# Reading an antibody interface on a CENP-V/GFA domain

The target is a eukaryotic CENP-V/GFA domain-containing protein, possibly just one domain of it: MSASGTYVCLCNAVGFELTGEPALACYCHCNTCRVYGGAPARVGAYSPEQFKLTKGSANLISYESGPGKIRNSCKTCGSMIYHILPNGLAVPPLGGVKWASDGVPVVPTMHIWYGDKGLEEANDDFIKYDGFPAGFA

The starting binder is an antibody Fv: VH: EVKLVESGGGLVKPGGSLKLSCTASGISVSQFGMSWVRQIPEKRLEWVASIYPRGEIYYPDSVKGRFTISRDNVRNILYLQMSSLRSEDTALYYCARGYRFDYWGQGTLVTVSS VL: DIVMTQAAFSNPVTLGTSASISCRSTKSLPEFFGLYPLYWYLQKPGQSPQLLIYQSRLRASGVPDRFSSSGSGTDFTLRISRVEAEDVGVYYCAQNSGESATFGGGTKLEIK

Modelled complex:
């Protein structure tokens, strides 16, 4: 029953826990992520068993930004909490996650929706997919 | 409390037109996808239109070109404009919320008959 | 196009026993992390449909844990343990891509 990472929003009303390795850890360059957060999103995609809201589920405001893509924010402070993909995975931003002191933080390994990017050019060695990786969705 | 209430059904002749409304309360028609699903007695449910908050709209081939889904975000109303109606369009028309169809109204009956 | 097939009736069941309802698609549904775009709805007599199961295995809010769903590819099953009188109605499966949806013909659950 140990979380590998925890998060609370700016006003502390909403929090979550992450357990285990995500299906995908990436920078997402899609237009929706850039509009929502102002930059490519640094995220991990987690199964329903791996992502758990620990408090404040009633303090979310939700927006369906595309079919089955639901963006959830704190209605008090506006913090981005997580979004849901059409395949059912939960996708929190990872930048504010506090990782367990004896664990390994989740870091991005790829760029997705890179064909949708704005002005940024990535200088890393990560694979850059125009959409999702093959077989992901 | 989430509530979806359909209206505007009735009797219409083949080739005719009808506009259905779905009034929403407790949710916003601009926050989630909204859909129309119809049901013929003793037949399966059939999805007929969806509109999503950022403007994506989808129809099956059976109604494409004849039906138009739209919404009024200020009044919180979903619409279905039906034209070139056929007898096979006779059904109870529900509005439903979201990708999952997790809330449904009671339905409004459309009868297309000579 | 994907066709969803269900038998029109289940065998009548005794209260307190288990029931199973089958659903088959003509095309293998895509899978990710054990999730399929497969949905179950219940329409009780005189009522509108209500969502029971989404993404092939997740229960909607308020749905008791005696409802479960399993399956893969083209074959899916809804199981109801300890059937109650309130479970009477027609059970529909559906596939939904977000851009289109198709429903099965429905399976009527009857109590002996």
């Amino acid at each position: 029953m140990s979380a590998s990472g925890t998060y609370v929003c700016l006003c502390n009303a909403v929090g979550f826990e992450l357990t285990g390795e995500p299906a995908l850890a990436c920078y997402c360059h899609c237009n929706t992520c850039r509009v929502y957060g102002g930059a490519p999103a640094r995220v991990g995609a987690y199964s329903p068993e791996q992502f758990k809201l620990t408090k404040g589920s009633a303090n979310l405001i939700s927006y369906e930004s595309g079919p089955g893509k639901i963006r959830n924010s704190c209605k008090t402070c506006g913090s981005m909490i997580y979004h849901i993909l059409p395949n059912g995975l939960a996708v929190p931003p990872l930048g504010g996650v506090k990782w367990a002191s004896d664990g390994v933080p989740v870091v991005p390994t790829m760029h997705i929706w890179y064909g949708d990017k704005g002005l940024e050019e990535a200088n890393d060695d990560f694979i850059k997919y125009d959409g999702f990786p093959a077989g992901f969705a | 409390e989430v509530k979806l209430v359909e209206s505007g059904g009735g009797l219409v002749k083949p080739g005719g037109s009808l506009k259905l409304s779905c009034t929403a309360s407790g949710i916003s028609v601009s926050q989630f996808g909204m859909s129309w699903v119809r049901q013929i007695p003793e037949k399966r449910l059939e999805w007929v239109a969806s509109i999503y908050p950022r403007g994506e709209i989808y129809y099956p081939d059976s109604v494409k070109g004849r039906f138009t889904i739209s919404r009024d975000n200020v009044r919180n109303i979903l619409y279905l404009q039906m034209s070139s109606l056929r007898s096979e369009d006779t059904a109870l028309y529900y509005c439903a919320r979201g990708y999952r169809f997790d809330y449904w109204g009671q339905g409004t009956l459309v009868t297309v008959s000579s | 196009d994907i066709v969803m097939t269900q038998a029109a009736f289940s065998n009548p069941v005794t209260l307190g026993t288990s029931a199973s309802i089958s659903c088959r698609s003509t095309k293998s549904l895509p899978e990710f992390f054990g999730l399929y775009p497969l949905y179950w709805y219940l329409q009780k007599p005189g009522q509108s449909p209500q969502l029971l199961i989404y993404q092939s295995r997740l229960r909607a809010s308020g749905v008791p844990d005696r409802f479960s769903s399993s399956g893969s590819g083209t074959d899916f099953t809804l199981r109801i343990s300890r059937v109650e009188a309130e479970d009477v109605g027609v059970y529909y499966c559906a596939q939904n891509s977000g851009e289109s949806a198709t429903f099965g013909g429905g399976t009527k659950l009857e109590i002996k």

Binder residues carry H: or L: for the heavy or light chain, numbered sequentially along each. Residues without a prefix are the target's. Every structure and outcome here is a computed prediction, with no experimental measurement behind it.

The heavy chain meets the target's strand from S62 to G66 and the following loop, P67 and G68. The light chain covers A23, P48, E49, the stretch from P86 to L89, and F136. Each trial is compared with the working design, the best one so far.

## Heavy and light loops together

Q: Trial 1 combines H:Q31N, H:Y52I and L:Q55L. Do they raise, lower or preserve binding?

A: They lower predicted binding, and the set is dropped. In the working design, H:Q31 hydrogen-bonds to the S62 backbone, H:Y52 lies against E64 and P67, and L:Q55 hydrogen-bonds to the P86 backbone. Isoleucine lacks the flat ring and leucine the bonding amide, but the variant cannot be placed reliably, and no single mutation can be blamed.

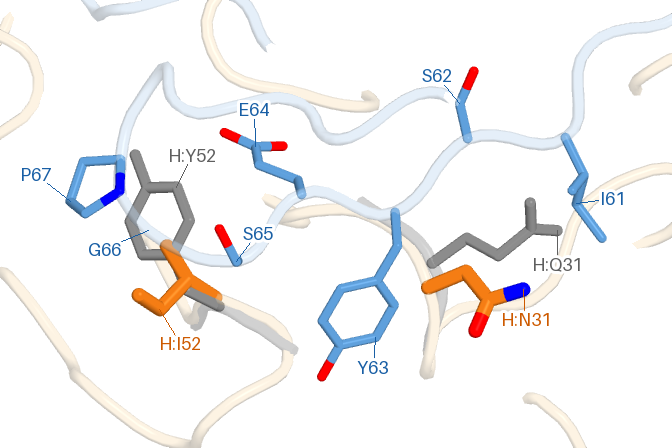
H:Q31N and H:Y52I beside target I61 to P67, with old side chains gray, new ones orange and target residues blue. Each close-up shows one of several predicted models, with close polar atoms joined by dashes; only those that persist from model to model count as bonds in the text.

Q: In trial 2, do H:R54Y, L:L35E and L:G98N do anything to binding at all?

A: Yes, they are predicted to weaken it greatly and are discarded. H:R54 hydrogen-bonds to T32 and rests along Y63 and S65, L:L35 touches P48 and G88, and L:G98 grazes P67. The variant's position is uncertain. Losing the arginine's bond or putting a charge on a nonpolar patch could each be costly.

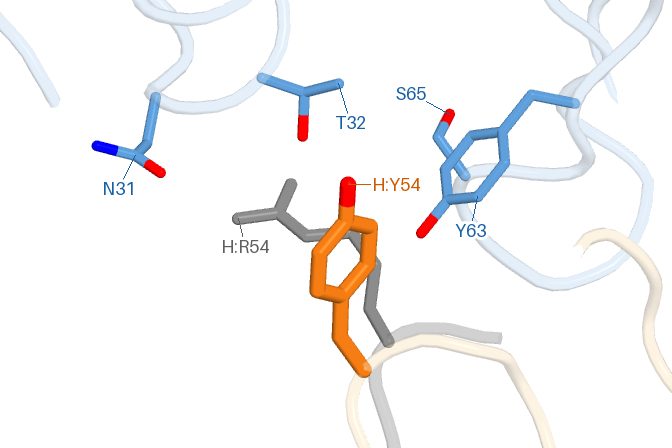
H:R54Y, laid onto the earlier pose, near target N31, T32, Y63 and S65.

## CDR-H1 and CDR-L2

Q: What is the expected binding outcome of trial 3, H:Q31N alone?

A: Likely comparable, so the working design stands. The shorter amide gives up the bond to S62 but touches Y63, and the backbone-to-backbone bond with E64 survives. This suggests that trial 1's loss involves its other mutations.

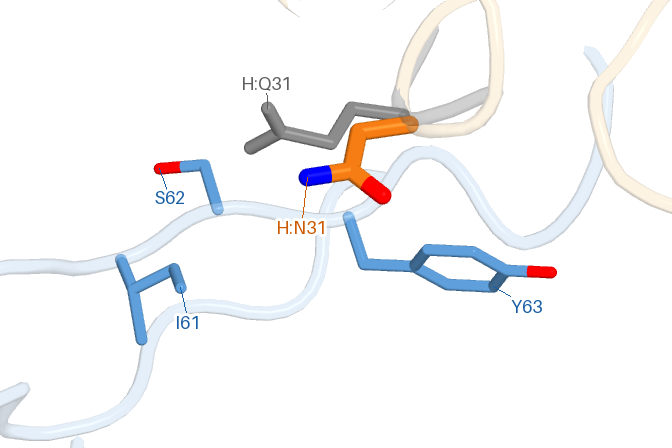
H:Q31N beside target I61, S62 and Y63.

Q: Does trial 4, L:L58F, help or hurt?

A: Neither, by prediction, and leucine stays. Both side chains rest against P48, while nearby L:Q55 loses its contact with G88. The proline seems to accept either hydrophobic partner, with no reward for extra size.

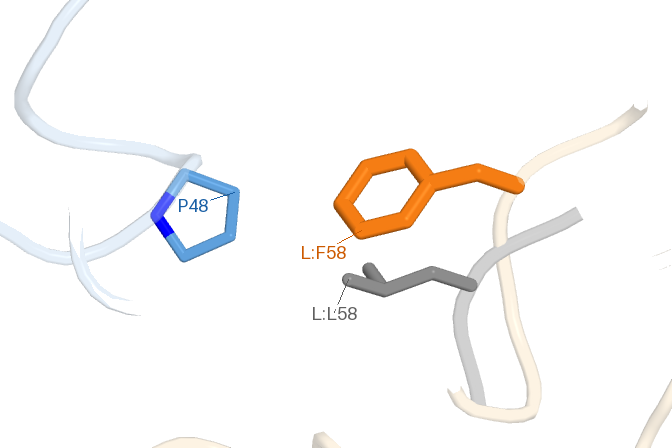
L:L58F against target P48.

Q: Does H:Q31R, in trial 5, impair binding?

A: No, predicted binding is left intact, though the mutation is not adopted. Arginine trades the S62 bond for contact with I61 and Y63. Glutamine, asparagine and arginine all keep the main-chain bond to E64, which may explain this position's tolerance.

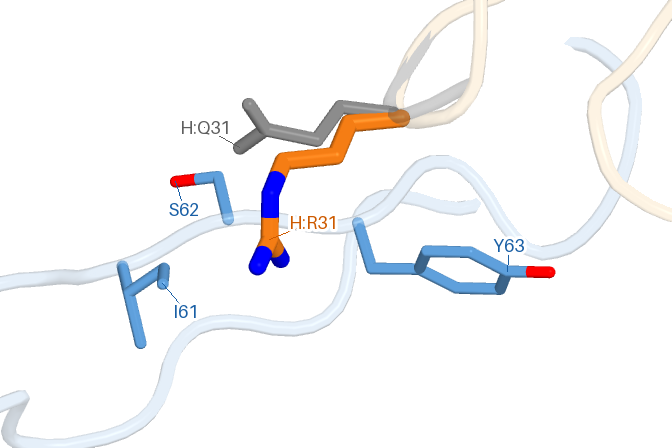
H:Q31R beside target I61, S62 and Y63.

## CDR-H3 and the surrounding loops

Q: Consider trial 6, H:R100Y. Does it raise, lower or preserve binding?

A: It raises predicted binding and enters the working design. Old and new side chains only brush I84, but the neighbouring H:Y99 gains a backbone hydrogen bond to E64. Removing a charge beside a hydrophobic residue may help, as may a small shift of the loop.

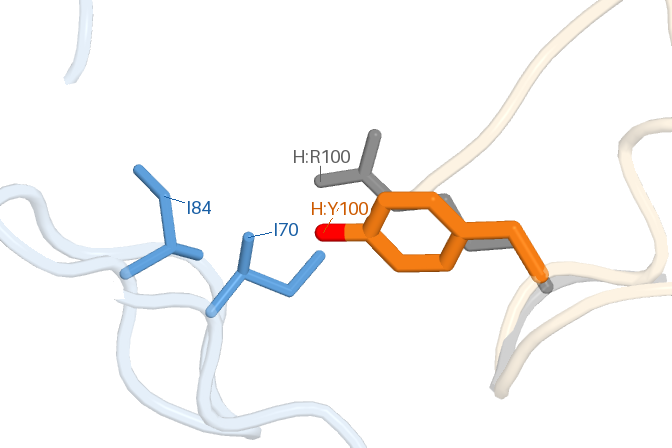
H:R100Y near target I70 and I84.

Q: Do H:Q31N, L:F33L and L:Y36S, together in trial 7, do anything to binding?

A: Yes, they strengthen it in the prediction, and all three are carried forward. H:N31 adds contact with Y63. L:F33 sits against A23 and L89, which the smaller leucine only skims, and L:F32 now takes up both while leaving N87. Neither residue at L:36 touches the target consistently.

H:Q31N was neutral earlier, which hints at the light-chain changes, but their shares cannot be separated.

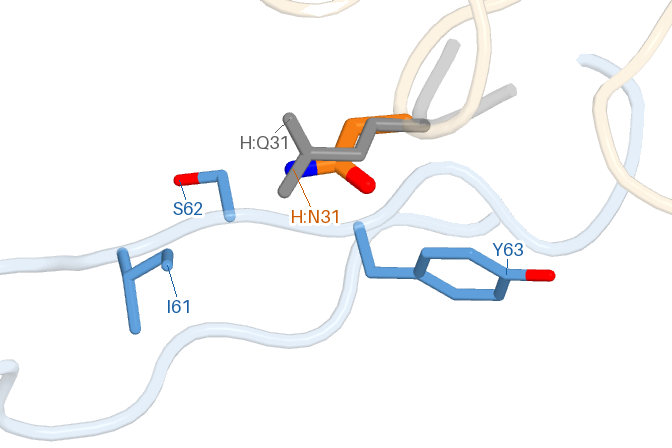
H:Q31N, one of this trial's mutations, beside target I61, S62 and Y63.

Q: What binding outcome is expected for trial 8, with H:F32Y, H:Y52F and H:Y99F?

A: Likely impaired, so none is kept. One hydroxyl is added and two are removed. H:32 still touches S62, H:52 keeps E64 and P67 but loses G66, and H:99 gains P86 while losing its backbone bond to E64. Even conservative aromatic swaps can cost something, though the source here is unresolved.

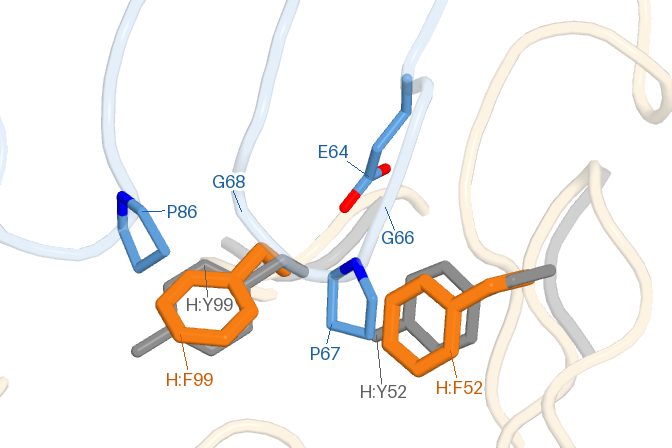
H:Y99F and H:Y52F around target E64, G66, P67, G68 and P86.

Q: Does trial 9, L:G98T, help or hurt?

A: The prediction says neither, and glycine remains. Threonine turns a glancing touch on P67 into real contact, while H:Y52 loses G66 and L:Q55 loses G88. The gain and losses may cancel.

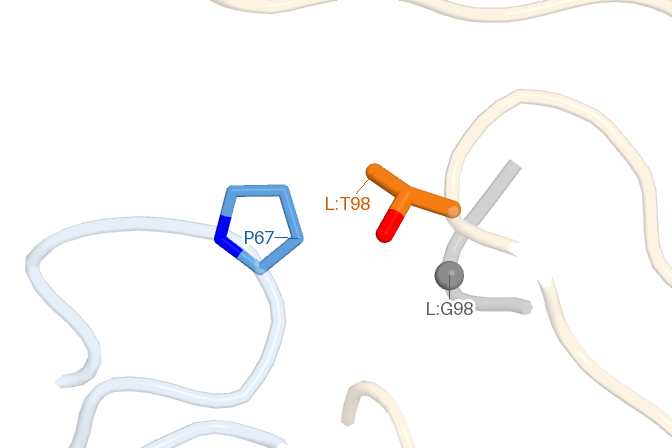
L:G98T next to target P67.

Q: Does H:Y99E, in trial 10, impair binding?

A: Yes, predicted binding is severely impaired, and tyrosine stays. Glutamate keeps the backbone bond to E64 and even adds a hydrogen bond to the G68 backbone. However, it gives up the ring's contact with P67 and brings a negative charge close to E64. Repulsion and lost packing probably outweigh the new bond.

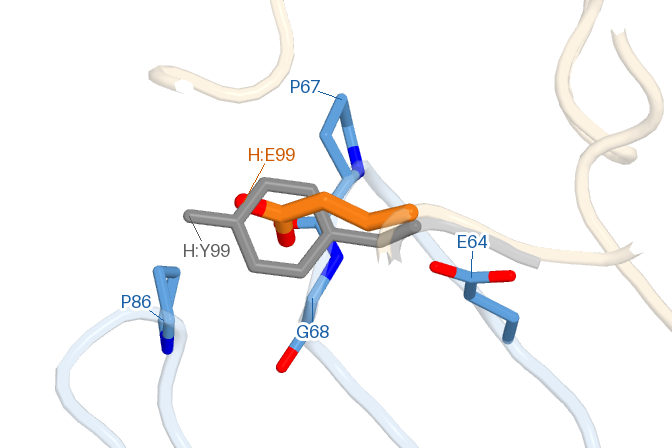
H:Y99E among target E64, P67, G68 and P86.

Q: Consider trial 11, H:G98A. Does it raise, lower or preserve binding?

A: It raises modelled binding and joins the working design. Glycine grazes E64, whereas alanine has no lasting target contact, so the effect looks indirect. H:Y99 exchanges its E64 bond for packing against P86 and a hydrogen bond to that residue's backbone, and H:F32 reaches I70. H:Y52 loses G66 and L:L35 loses P48. Alanine restricts backbone freedom and may settle CDR-H3 into a better-fitting shape.

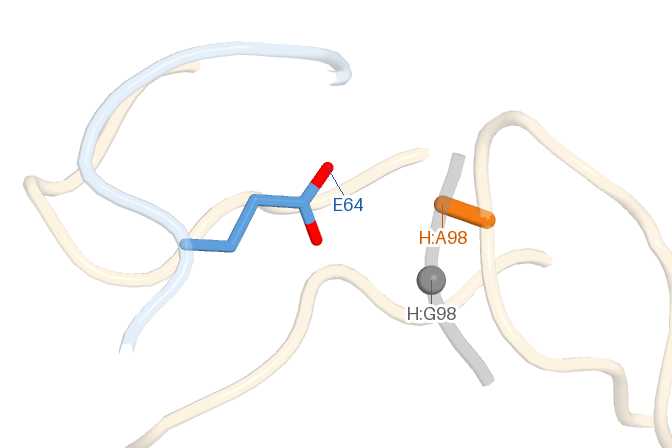
H:G98A near target E64.

Q: In trial 12, does H:Y100M do anything to binding at all?

A: Not really; it is predicted to be neutral, and tyrosine is retained. The ring lightly touches G68, I70 and I84, while methionine makes no consistent contact. Trial 6's gain may therefore owe more to removing arginine than to adding a ring.

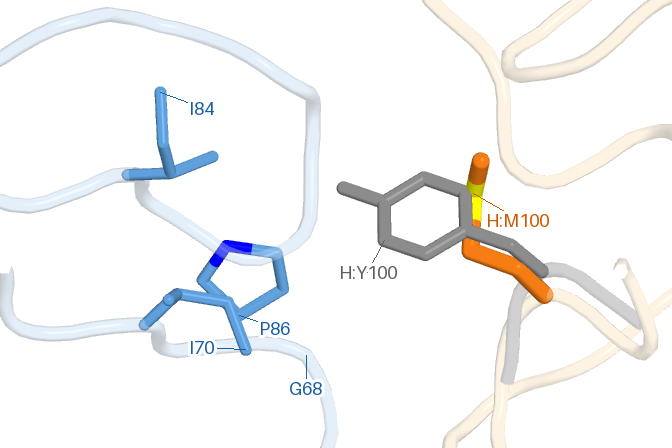
H:Y100M near target G68, I70, I84 and P86.

## CDR-H1, CDR-H2 and CDR-L1

Q: What is the expected binding outcome of trial 13, H:G33P?

A: Likely much impaired, and the mutation is discarded. The glycine's backbone hydrogen-bonds to E64. Proline has no backbone NH to donate and constrains the loop, either of which could disrupt that bond. No dependable placement emerges for the variant, so this remains an inference.

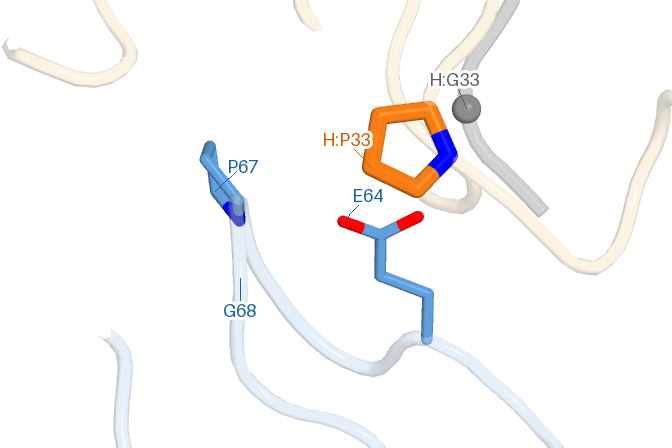
H:G33P, laid onto the earlier pose, near target E64, P67 and G68.

Q: Does trial 14, H:P53D, help or hurt?

A: It hurts predicted binding badly, so proline stays. Proline nestles against Y63 and E64, while aspartate touches only Y63 and hydrogen-bonds to it. H:Y100 gains a bond to the G68 backbone, but H:R54 loses Y63 and S65, and H:N31 loses the bond it makes to S62 in the working design. Proline probably shapes this loop, and an acid near E64 may add to the cost.

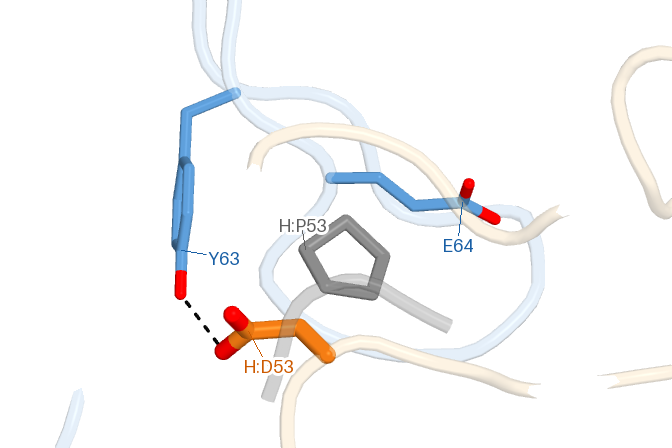
H:P53D beside target Y63 and E64.

Q: Does L:F32V, in trial 15, impair binding?

A: No, binding is computed to hold, and the working design is unchanged. Phenylalanine spans A23, L89 and G135 to A137, whereas valine keeps only F136. Meanwhile L:L33 settles against A23, and L:L35 and L:Q55 against G88. These neighbours may compensate for the missing ring.

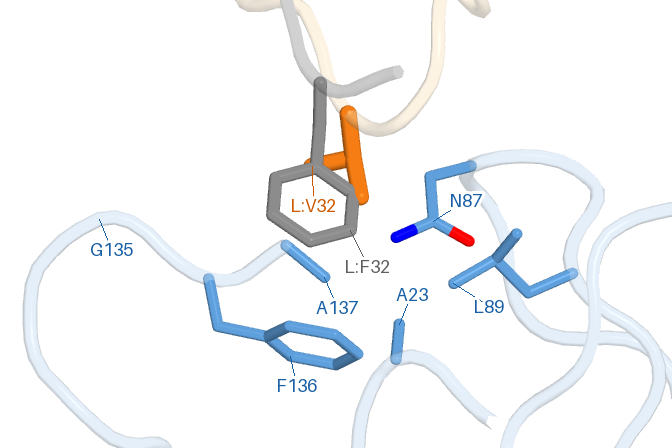
L:F32V among target A23, N87, L89, G135, F136 and A137.

Q: Consider trial 16, H:F32L. Does it raise, lower or preserve binding?

A: It preserves predicted binding and is not taken up. The ring lies against S62 and I70, while leucine only brushes S62 and E64. The contacts do not explain why this costs so little, but they caution against crediting I70 for trial 11's gain.

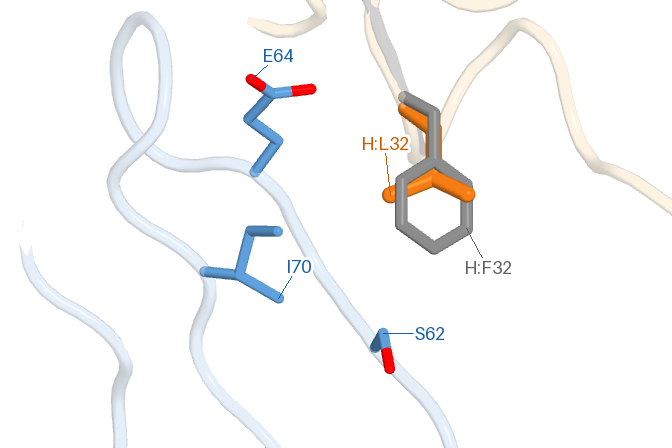
H:F32L near target S62, E64 and I70.

Q: In trial 17, does H:Y52R do anything to binding?

A: Yes, it sharply weakens predicted binding and is dropped. Tyrosine lies against E64 and P67. Arginine could in principle pair with E64, yet the variant finds no trustworthy position. Isoleucine and phenylalanine here also belonged to losing variants, albeit alongside other mutations, which suggests that tyrosine's flat ring and polar tip fit especially well.

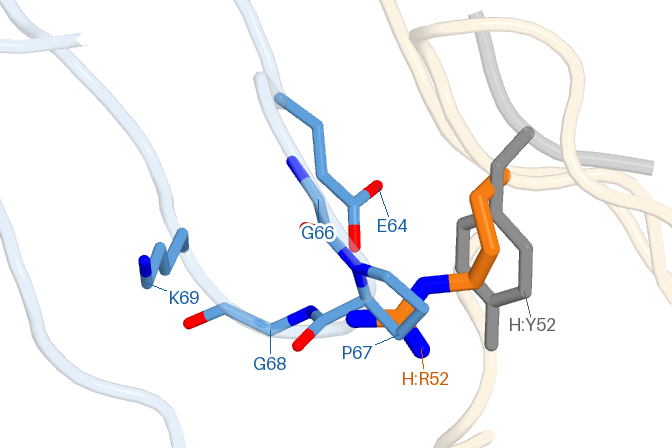
H:Y52R, laid onto the earlier pose, near target E64 and G66 to K69.

## The whole interface

The best design carries H:Q31N, H:G98A, H:R100Y, L:F33L and L:Y36S. It is predicted to bind far better than the start, with a confidently modelled interface: VH: EVKLVESGGGLVKPGGSLKLSCTASGISVSNFGMSWVRQIPEKRLEWVASIYPRGEIYYPDSVKGRFTISRDNVRNILYLQMSSLRSEDTALYYCARAYYFDYWGQGTLVTVSS VL: DIVMTQAAFSNPVTLGTSASISCRSTKSLPEFLGLSPLYWYLQKPGQSPQLLIYQSRLRASGVPDRFSSSGSGTDFTLRISRVEAEDVGVYYCAQNSGESATFGGGTKLEIK

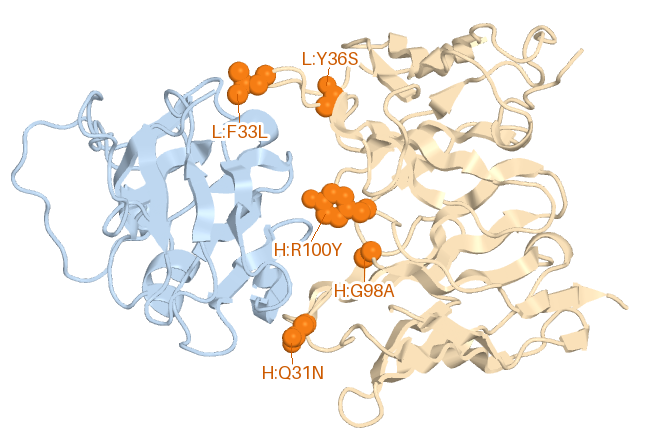
The final complex, with the target pale blue, the binder pale orange and side chains that differ from the start as orange spheres.

The predictions favor a binder built around target Y63 to G68. E64 takes backbone hydrogen bonds from H:31, where several polar side chains serve, and from glycine at H:33. Proline at H:53 and tyrosines at H:52 and H:99 cover this stretch, with H:Y99 also reaching P86. Behind them, alanine is favored over glycine at H:98, and an uncharged side chain over arginine at H:100.

The hydrophobic contacts at H:32, L:32 and L:58 tolerate changes in size. The hydrogen bonds from H:R54 to T32 and from L:Q55 to P86 persist, as does the salt bridge from L:R57 to E49. Keeping them is prudent, though none is tested alone.

The predictions disfavor acids near E64 at H:53 or H:99, proline at H:33 and arginine at H:52, and an added hydrogen bond does not rescue either acid.